Nanobody mutations against a Comamonadaceae terminase

The target is a terminase from Comamonadaceae, or possibly one domain of it.

Target sequence: MMNSPFMQHMARVSAEREAITSGGGPMSGSAYEMVLAQLYEHTQTLKAIQSVERKVEVKRGMLADYSAYLEGVLAADTGAADQVVTTLMVWHIDAASYDTALQLADYIVRHKLSLPDRFERNVATLLVEEFGEAALKGRMEPGEAGLILAKVAEMTDPLDAHDQARAKLYKAMGYALADRLQDAESDYKTLSLEQAQGAHALLTRALELHAQIGVKKDLERLERRVKELTPPDPST

Starting nanobody, numbered sequentially rather than by an antibody scheme: QVQLQESGGGLVQAGGSLRLSCVASGRTFSNFYMVWFRQAPGKERKFVAAIIVSITTYAESVKGRFTISRDNAKNTVHLQMNSLKPEDTAVYYCHSQDFSGSVQYWGKGTQVTVSS

Here is the predicted structure of the unmutated complex.
């Protein structure tokens, strides 16, 4: 029903055409209604699951069912109001599918789409908090986390987000730059000056936004590392 | 791969101003973390300023006088240098690094000379 190359192509073309026809208004059409009905059924299935770990596993298996639809909507790039696109952005974050999540996030931010009310946060706050939390909890590959987080930071920088949520993003970015995400016991003794300075700046900003963010010991260690790499002039 | 090209250096009298630019070229490149260093003759390279997205940090010796800024559409980072002192005389280098720390790029530098 959904897996043949021909059926995937038709689903993509139908979604693209419906997005073009909808323009900047609400998304509409039979392809959209079919995918929205599928989204409802998947949401009910997920509500029946109590384990967070199992819910993520099941959700990950559901993502492929939306790929052709999402490709068509992204290709049209019209910004039609679309509950499927906004919900699937969140599901891709939850499932650690960050490349697709970033593509959907870029679309949502550029077109100023709103999340469904049940998420209880604006787009900017959700993005900075969920990506930051994912990195801090080790759900991102450490070698990829810095770039992912920097893209989120650039995308959300001009937007209004809760200070505590944005502080999580800056903390995660600082830890990524300082190689801390793969080594929770790091004392920062192997960092270059650039890493130490940048991490210090990021963690300082996180602390300014949220005094309880928990980076004061990190800042002390980073300051020590910077001093090690920047000996004072002998004179003056 | 990625090439960094500084410009805007020159000779200026103390109290004057200069604006340095660093343009990144080559293949697609993330310029999220950009740094200016400077090196006076016979001295080690010293940190001047850095920008990470919109977050800026400065060496104490230039704070309040220098401003780092970024134009992502042009892959360019600027260093506005005001109230220049003879002590600011150096070759200024643009530096970029990805967040993994494994890939680093350096420009060839631009000379800034501040006469008394």
């Amino acid at each position: 029903m959904m897996n043949s190359p021909f059926m995937q192509h038709m689903a993509r073309v139908s979604a693209e055409r419906e997005a073009i026809t909808s323009g900047g208004g609400p998304m509409s059409g039979s392809a959209y209604e079919m995918v929205l009905a599928q989204l409802y059924e998947h949401t009910q299935t997920l509500k029946a699951i109590q384990s967070v770990e199992r819910k993520v596993e099941v959700k990950r298996g559901m993502l492929a069912d939306y790929s052709a639809y999402l490709e068509g909507v992204l290709a049209a790039d019209t910004g039609a109001a679309d509950q499927v696109v906004t919900t699937l952005m969140v599901w891709h974050i939850d499932a650690a599918s960050y490349d697709t999540a970033l593509q959907l996030a870029d679309y949502i931010v550029r077109h100023k789409l709103s999340l469904p009310d049940r998420f209880e946060r604006n787009v900017a706050t959700l993005l900075v908090e969920e990506f930051g939390e994912a990195a801090l909890k080790g759900r991102m590959e450490p070698g990829e986390a810095g770039l992912i987080l920097a893209k989120v930071a650039e995308m959300t920088d001009p937007l209004d987000a809760h200070d505590q949520a944005r502080a999580k993003l800056y903390k995660a970015m600082g830890y990524a730059l300082a190689d801390r995400l793969q080594d929770a016991e790091s004392d920062y003794k192997t960092l270059s000056l650039e890493q130490a300075q940048g991490a210090h700046a990021l963690l300082t900003r996180a602390l300014e936004l949220h005094a309880q963010i928990g980076v004061k010991k990190d800042l002390e260690r980073l300051e020590r590392r910077v001093k090690e790499l920047t000996p004072p002039d002998p004179s003056t | 791969q990625v090439q960094l090209q500084e410009s805007g250096g020159g000779l200026v009298q103390a109290g004057g101003s200069l604006r340095l630019s660093c343009v990144a070229s080559g293949r697609t490149f993330s310029n999220f973390y950009m740094v200016w260093f400077r090196q006076a003759p016979g001295k080690e390279r010293k940190f001047v300023a850095a920008i990470i997205v919109s977050i800026t940090t400065y060496a104490e010796s230039v704070k309040g006088r220098f401003t780092i800024s970024r134009d992502n559409a042009k892959n360019t980072v600027h260093l506005q240098m005001n109230s220049l002192k003879p002590e600011d005389t150096a070759v200024y280098y643009c530096h970029s690094q990805d967040f993994s720390g494994s890939v680093q790029y350096w420009g060839k530098g631009t000379q800034v000379t501040v006469s008394s």

All structures and binding effects here are model predictions, not experimental findings.

Trial 1 changes the binder's serine 30 to isoleucine, tyrosine 33 to lysine, histidine 95 to leucine and phenylalanine 99 to asparagine. Predicted binding verdict: much worsened. In the starting design, Tyr33 in CDR1 packs against target Leu177 and hydrogen-bonds to the backbone of Glu194 and Gly198, while Phe99 in CDR3 covers target Gly146, Ala150, Met173 and Leu177. The variant has no reliable placement. Putting polar groups on these largely nonpolar surfaces is a plausible cause, though no mutation is isolated.

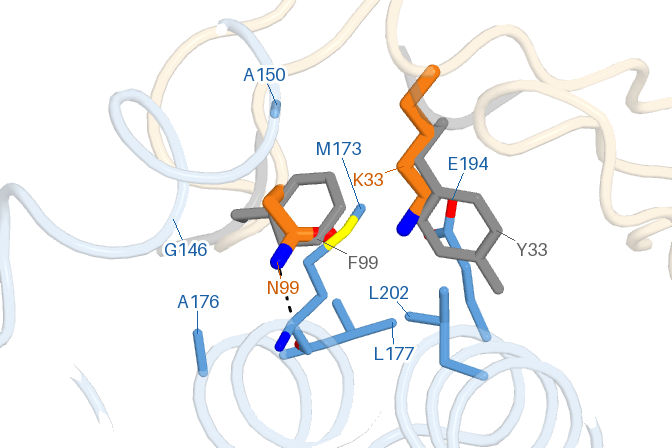
Phenylalanine 99 to asparagine and tyrosine 33 to lysine near target Met173, Leu177 and Glu194, with old side chains gray, new ones orange and target residues blue. Each close-up shows one of several predicted models, with close polar atoms joined by dashes; the text follows the consensus of the predictions, so the two can differ.

In trial 2, the isoleucine 55 to tryptophan change seems to hurt predicted binding badly. Ile55 in CDR2 nestles against target Tyr170, Ala201 and Arg205. With tryptophan the model cannot settle on a pose, which suggests too little room for a double ring.

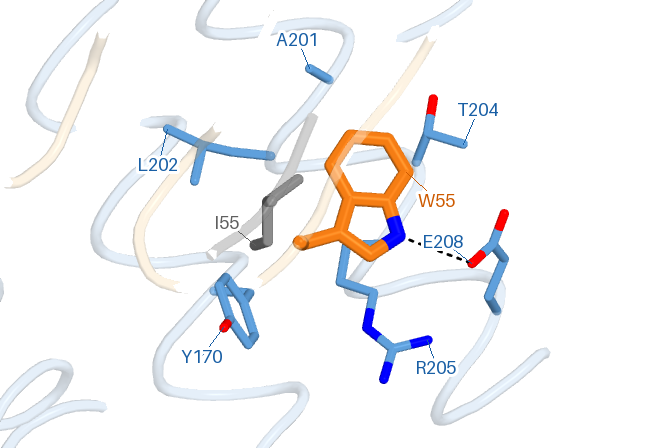
Isoleucine 55 to tryptophan, with target Tyr170, Ala201, Leu202 and Arg205.

Trial 3 combines tyrosine 33 to isoleucine, isoleucine 52 to leucine, isoleucine 55 to leucine and threonine 57 to tryptophan. Owing to this set, the modelled complex weakens greatly. Ile33 keeps only target Leu177 and cannot make the tyrosine's hydrogen bonds. In CDR2, Leu52 loses target Gly198, and Leu55 trades its former partners for target Leu202. Trp57 adds a hydrogen bond to target Gln197, apparently too little to compensate.

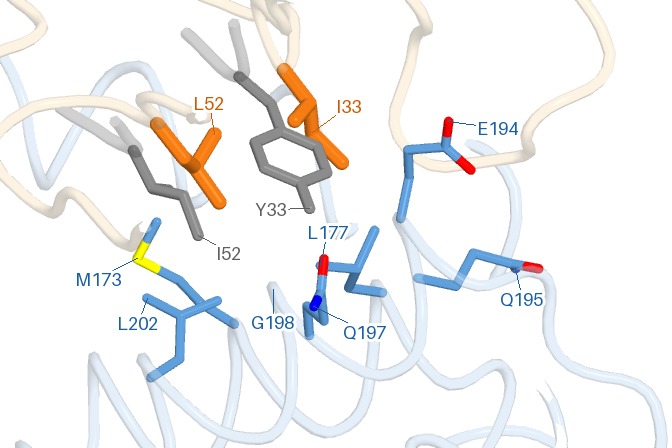
Tyrosine 33 to isoleucine and isoleucine 52 to leucine, with target Leu177, Glu194, Gly198 and Leu202.

Trial 4 changes phenylalanine 99 to tyrosine and serine 100 to tyrosine, both in CDR3. Computed binding verdict: much worsened. Tyr99 keeps most of the phenylalanine's packing but loses target Leu177. Tyr100 reaches target Gly143, Glu144 and Leu147, where serine made little contact. The contacts do not explain so large a drop, although a hydroxyl at 99 may suit its nonpolar surroundings poorly.

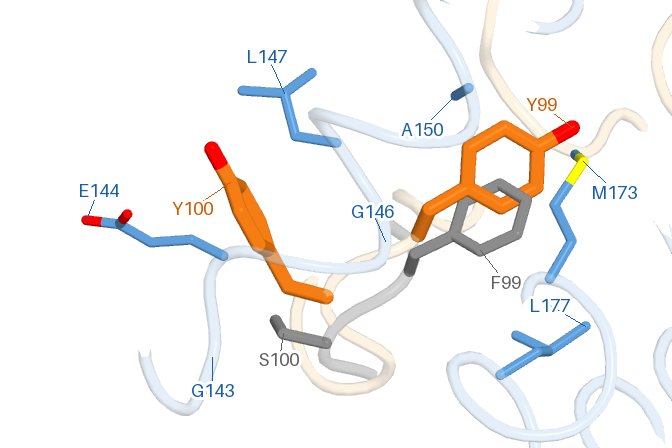
Phenylalanine 99 to tyrosine and serine 100 to tyrosine, with target Gly143, Gly146, Leu147 and Met173.

In trial 5, threonine 28 to serine, asparagine 31 to leucine, isoleucine 55 to valine and phenylalanine 99 to methionine together seem to help predicted binding. Asn31 in CDR1 had no lasting contact, whereas Leu31 lies along a target helix at Leu147, Ala150, Lys151 and Glu154. Val55 keeps the isoleucine's partners and adds target Leu202. Met99 holds only target Gly146 and Met173, and position 28 stays off the interface. Binder Lys43 also gains a salt bridge to target Asp233. The new nonpolar packing may account for the gain, but the credit is shared. This variant becomes the incumbent.

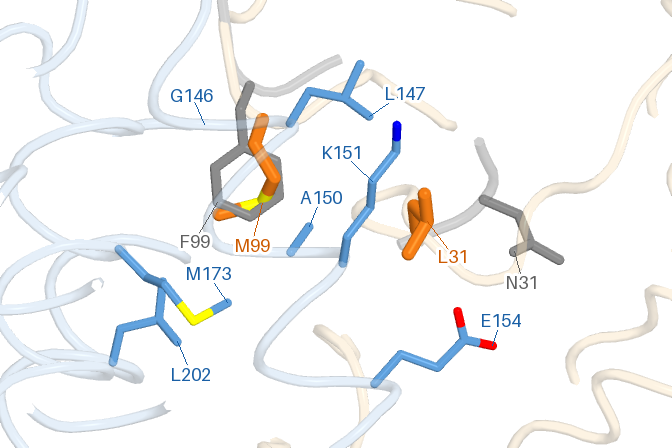
Phenylalanine 99 to methionine and asparagine 31 to leucine, with target Gly146, Leu147, Ala150, Lys151, Glu154 and Met173.

Trial 6 makes valine 53 to tyrosine and methionine 99 to tyrosine. Owing to the pair, the complex is predicted to weaken sharply. Val53 in CDR2 sits against target Ala153 and Asp157, where a ring may not fit, and Tyr99 again brings a hydroxyl to the patch at target Met173. No dependable pose emerges, and either mutation could be responsible.

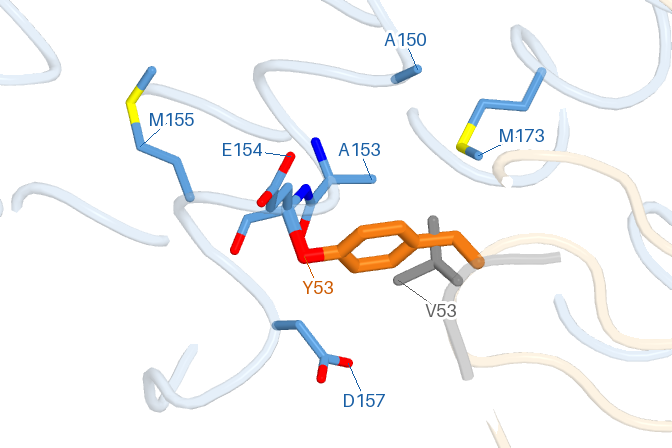
Valine 53 to tyrosine, with target Ala153, Glu154 and Asp157.

Trial 7 introduces tyrosine 33 to arginine, isoleucine 52 to aspartate, serine 54 to histidine and aspartate 98 to asparagine. Predicted binding verdict: much worsened. The incumbent's Ile52 packs against target Gly198 and Leu202, its Ser54 hydrogen-bonds to target Asp157, and its Asp98 has no regular partner. The variant cannot be placed with confidence. Burying charges at 33 and 52 would probably be costly, as might losing the serine's bond.

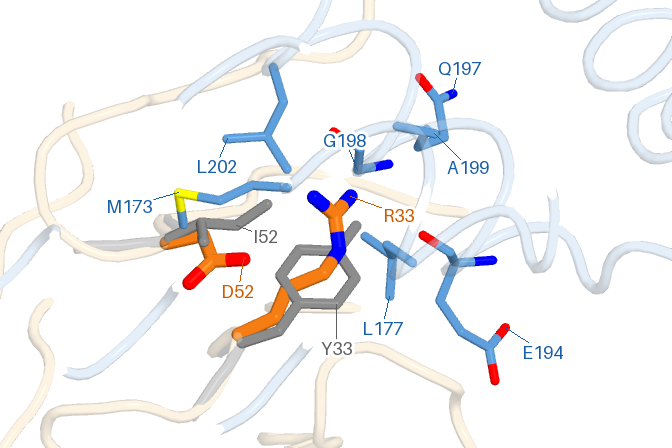
Isoleucine 52 to aspartate and tyrosine 33 to arginine, laid onto the incumbent's pose, with target Leu177, Glu194, Gly198 and Leu202.

In trial 8, leucine 31 to isoleucine, tyrosine 33 to asparagine, valine 55 to phenylalanine and threonine 56 to isoleucine seem to hurt predicted binding severely. Thr56 only grazes target Ala201, but the other positions are all well packed in the incumbent. The variant's pose is uncertain. Asparagine may be too short and polar to replace Tyr33, and phenylalanine may crowd the site at target Tyr170.

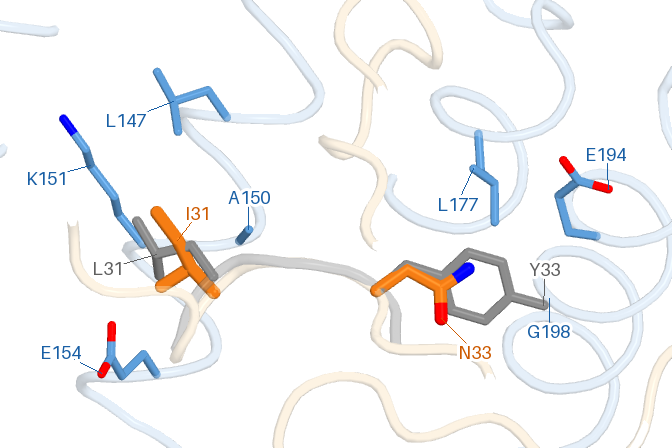
Leucine 31 to isoleucine and tyrosine 33 to asparagine, with target Ala150, Lys151, Leu177 and Glu194.

Trial 9 is threonine 57 to asparagine alone. Owing to it, the modelled complex weakens. Asn57 keeps the threonine's contact with target Ala201 and adds hydrogen bonds to the side chain and backbone of target Gln197, so the contacts do not explain the loss. Such bonds may simply replace ones already made with water.

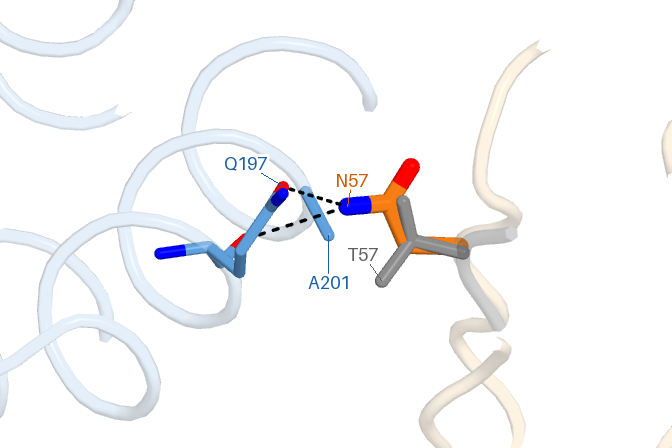
Threonine 57 to asparagine, with target Gln197 and Ala201.

Trial 10 changes glutamine 97 to leucine in CDR3. Computed binding verdict: improved. Gln97 only brushes target Leu177, Glu194 and Gln195, while Leu97 packs against Glu194. A nonpolar side chain is probably easier to bury here than an amide. CDR1 also rearranges, with binder Phe32 taking over target Ala150 and Lys151 from Leu31, so the benefit may be partly indirect. The incumbent now carries Leu97.

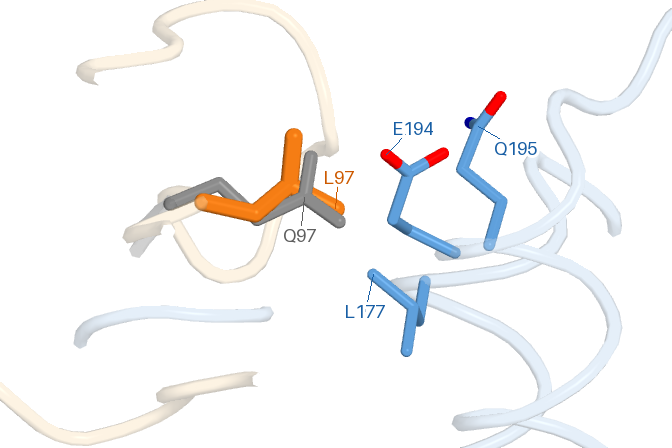
Glutamine 97 to leucine, with target Leu177, Glu194 and Gln195.

In trial 11, the valine 55 to phenylalanine change seems to hurt predicted binding badly. The ring still touches target Tyr170 and Arg205 but loses Ala201 and Leu202, and binder Phe32 slips off target Leu147, Lys151 and Glu154. Together with the tryptophan in trial 2, this points to a recess too tight for aromatic side chains.

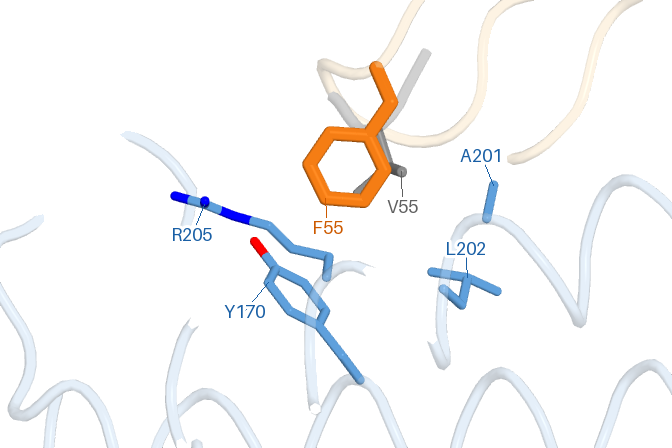
Valine 55 to phenylalanine, with target Tyr170, Ala201, Leu202 and Arg205.

Trial 12 pairs tyrosine 33 to leucine with histidine 95 to lysine. Owing to these mutations, the complex is predicted to strengthen. Leu33 still packs against target Glu194 and Gly198, though it gives up Leu177 and the backbone hydrogen bonds. In CDR3, the incumbent's His95 hydrogen-bonds to target Glu194, and Lys95 forms a salt bridge instead. Binder Leu31 also returns to its helix in place of Phe32. The charge pair plausibly outweighs the lost bonds, but neither mutation is tested alone. Both pass into the incumbent.

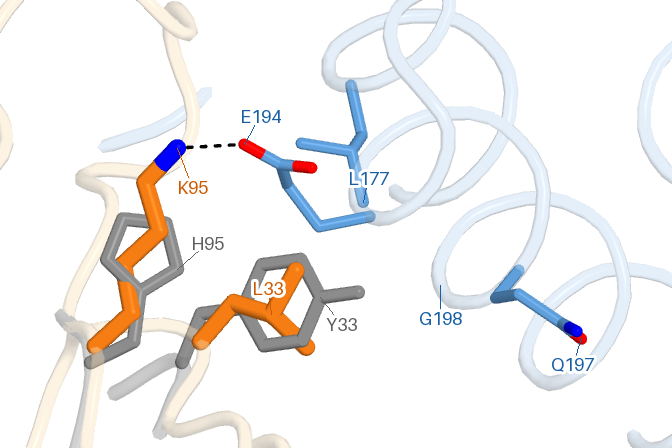
Tyrosine 33 to leucine and histidine 95 to lysine, with target Leu177, Glu194 and Gly198.

Trial 13 changes leucine 31 to alanine, leucine 33 to threonine, valine 35 to leucine and glycine 101 to alanine. Predicted binding verdict: worsened. Ala31 no longer reaches target Ala150, Lys151 or Glu154, and Thr33 merely skims target Leu177. Leu35 in CDR1 and Ala101 in CDR3 pack against target Glu194 and Gln195 respectively, and binder Phe32 moves in. These gains apparently do not make up for shortening both leucines.

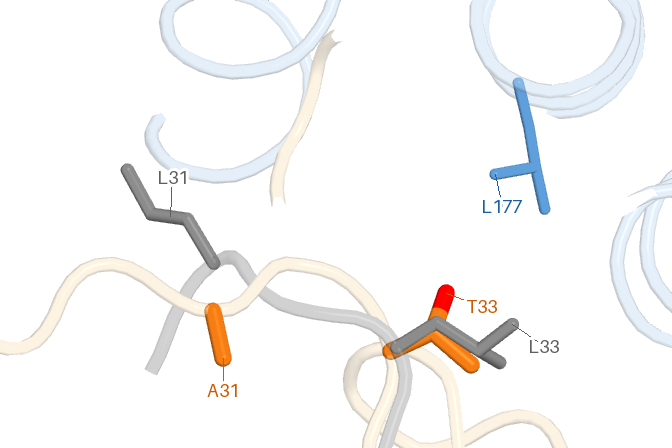
Leucine 31 to alanine and leucine 33 to threonine near target Leu177, with the old binder laid onto the new pose.

In trial 14, leucine 97 to tyrosine and glycine 101 to tryptophan seem to hurt predicted binding greatly. Both positions touch the target only lightly in the incumbent. Tyr97 now hydrogen-bonds to target Glu194, and Trp101 packs against target Leu177 and Gln195. However, the pose shifts and binder Leu31 loses its helix contacts, suggesting that the rings fit only by displacing the nanobody.

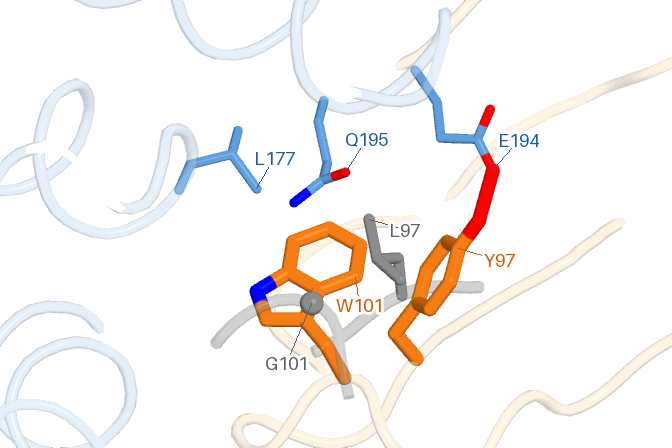
Leucine 97 to tyrosine and glycine 101 to tryptophan, with target Leu177, Glu194 and Gln195.

Trial 15 combines serine 30 to arginine, leucine 33 to valine, valine 35 to histidine and valine 55 to isoleucine. Owing to this set, the modelled complex weakens. Arg30 in CDR1 gains a salt bridge to target Glu154, but binder Val53 and the framework's Asn72 lose their hold on that residue, so the bridge may only displace existing contacts. His35 packs against target Glu194, Val33 loses target Glu194 and Gly198, and Ile55 loses target Leu202.

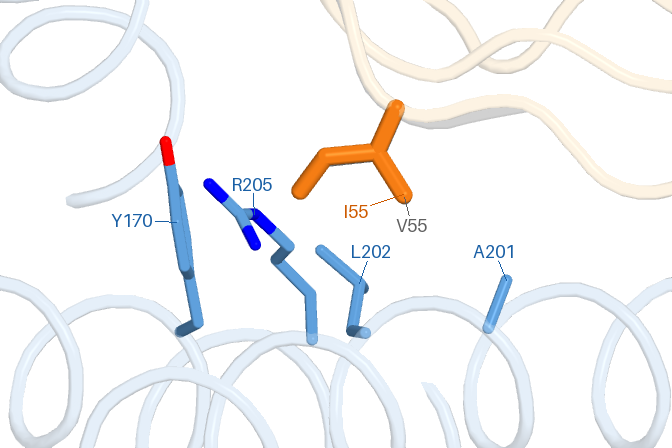
Valine 55 to isoleucine, with target Tyr170, Ala201, Leu202 and Arg205.

Trial 16 changes leucine 33 to valine and valine 35 to threonine. Computed binding verdict: steady. Val33 packs against target Leu177 instead of Glu194 and Gly198, while binder Leu97 and Ile52 pick up those contacts. Thr35, like valine, hardly meets target Glu194. Neighbors apparently can cover for a smaller residue at 33, so Val33 alone is unlikely to explain trial 15. The incumbent stays.

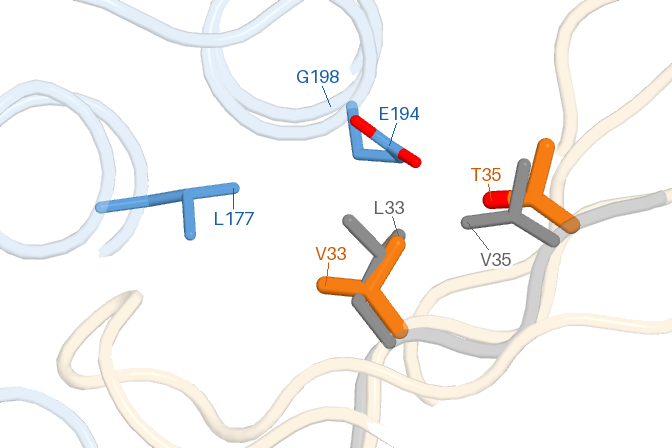
Leucine 33 to valine and valine 35 to threonine, with target Leu177, Glu194 and Gly198.

The best design is the one from trial 12, carrying Ser28, Leu31, Leu33, Val55, Lys95, Leu97 and Met99. It has a confidently modelled interface and is predicted to bind far better than the start.

Final sequence: QVQLQESGGGLVQAGGSLRLSCVASGRSFSLFLMVWFRQAPGKERKFVAAIIVSVTTYAESVKGRFTISRDNAKNTVHLQMNSLKPEDTAVYYCKSLDMSGSVQYWGKGTQVTVSS

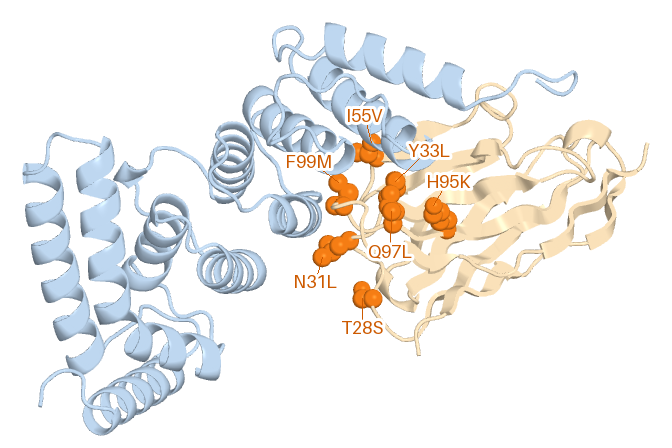
The whole final complex, with the target pale blue, the binder pale orange and side chains that differ from the start as orange spheres.

The predictions favor modestly sized nonpolar side chains against this target's helices. The clearest cases, each tested alone, are a small branched residue at binder position 55, where valine fits among target Tyr170, Ala201, Leu202 and Arg205, and leucine over glutamine at 97. Combined mutations also support Leu31 against target Ala150, Lys151 and Glu154, Met99 against target Gly146 and Met173, and a nonpolar residue at 33 beside a Lys95 that pairs with target Glu194.

The favored design retains Ile52, Val53 and Thr57 for packing, and the hydrogen bonds from binder Ser54 to target Asp157 and from binder Asn72 to target Glu154. Its framework contributes too, with Phe37 on target Glu194, Phe47 on target Leu193 and Gln197, and Lys46 in a salt bridge with target Asp233.

The predictions disfavor aromatic rings at binder position 55 and asparagine at 57. Less certainly, since these come only in combinations, they disfavor charged or polar replacements at 33, 52 and 99 and large rings at 53, 97 and 101. An added hydrogen bond or salt bridge is not enough by itself, especially when existing packing is lost.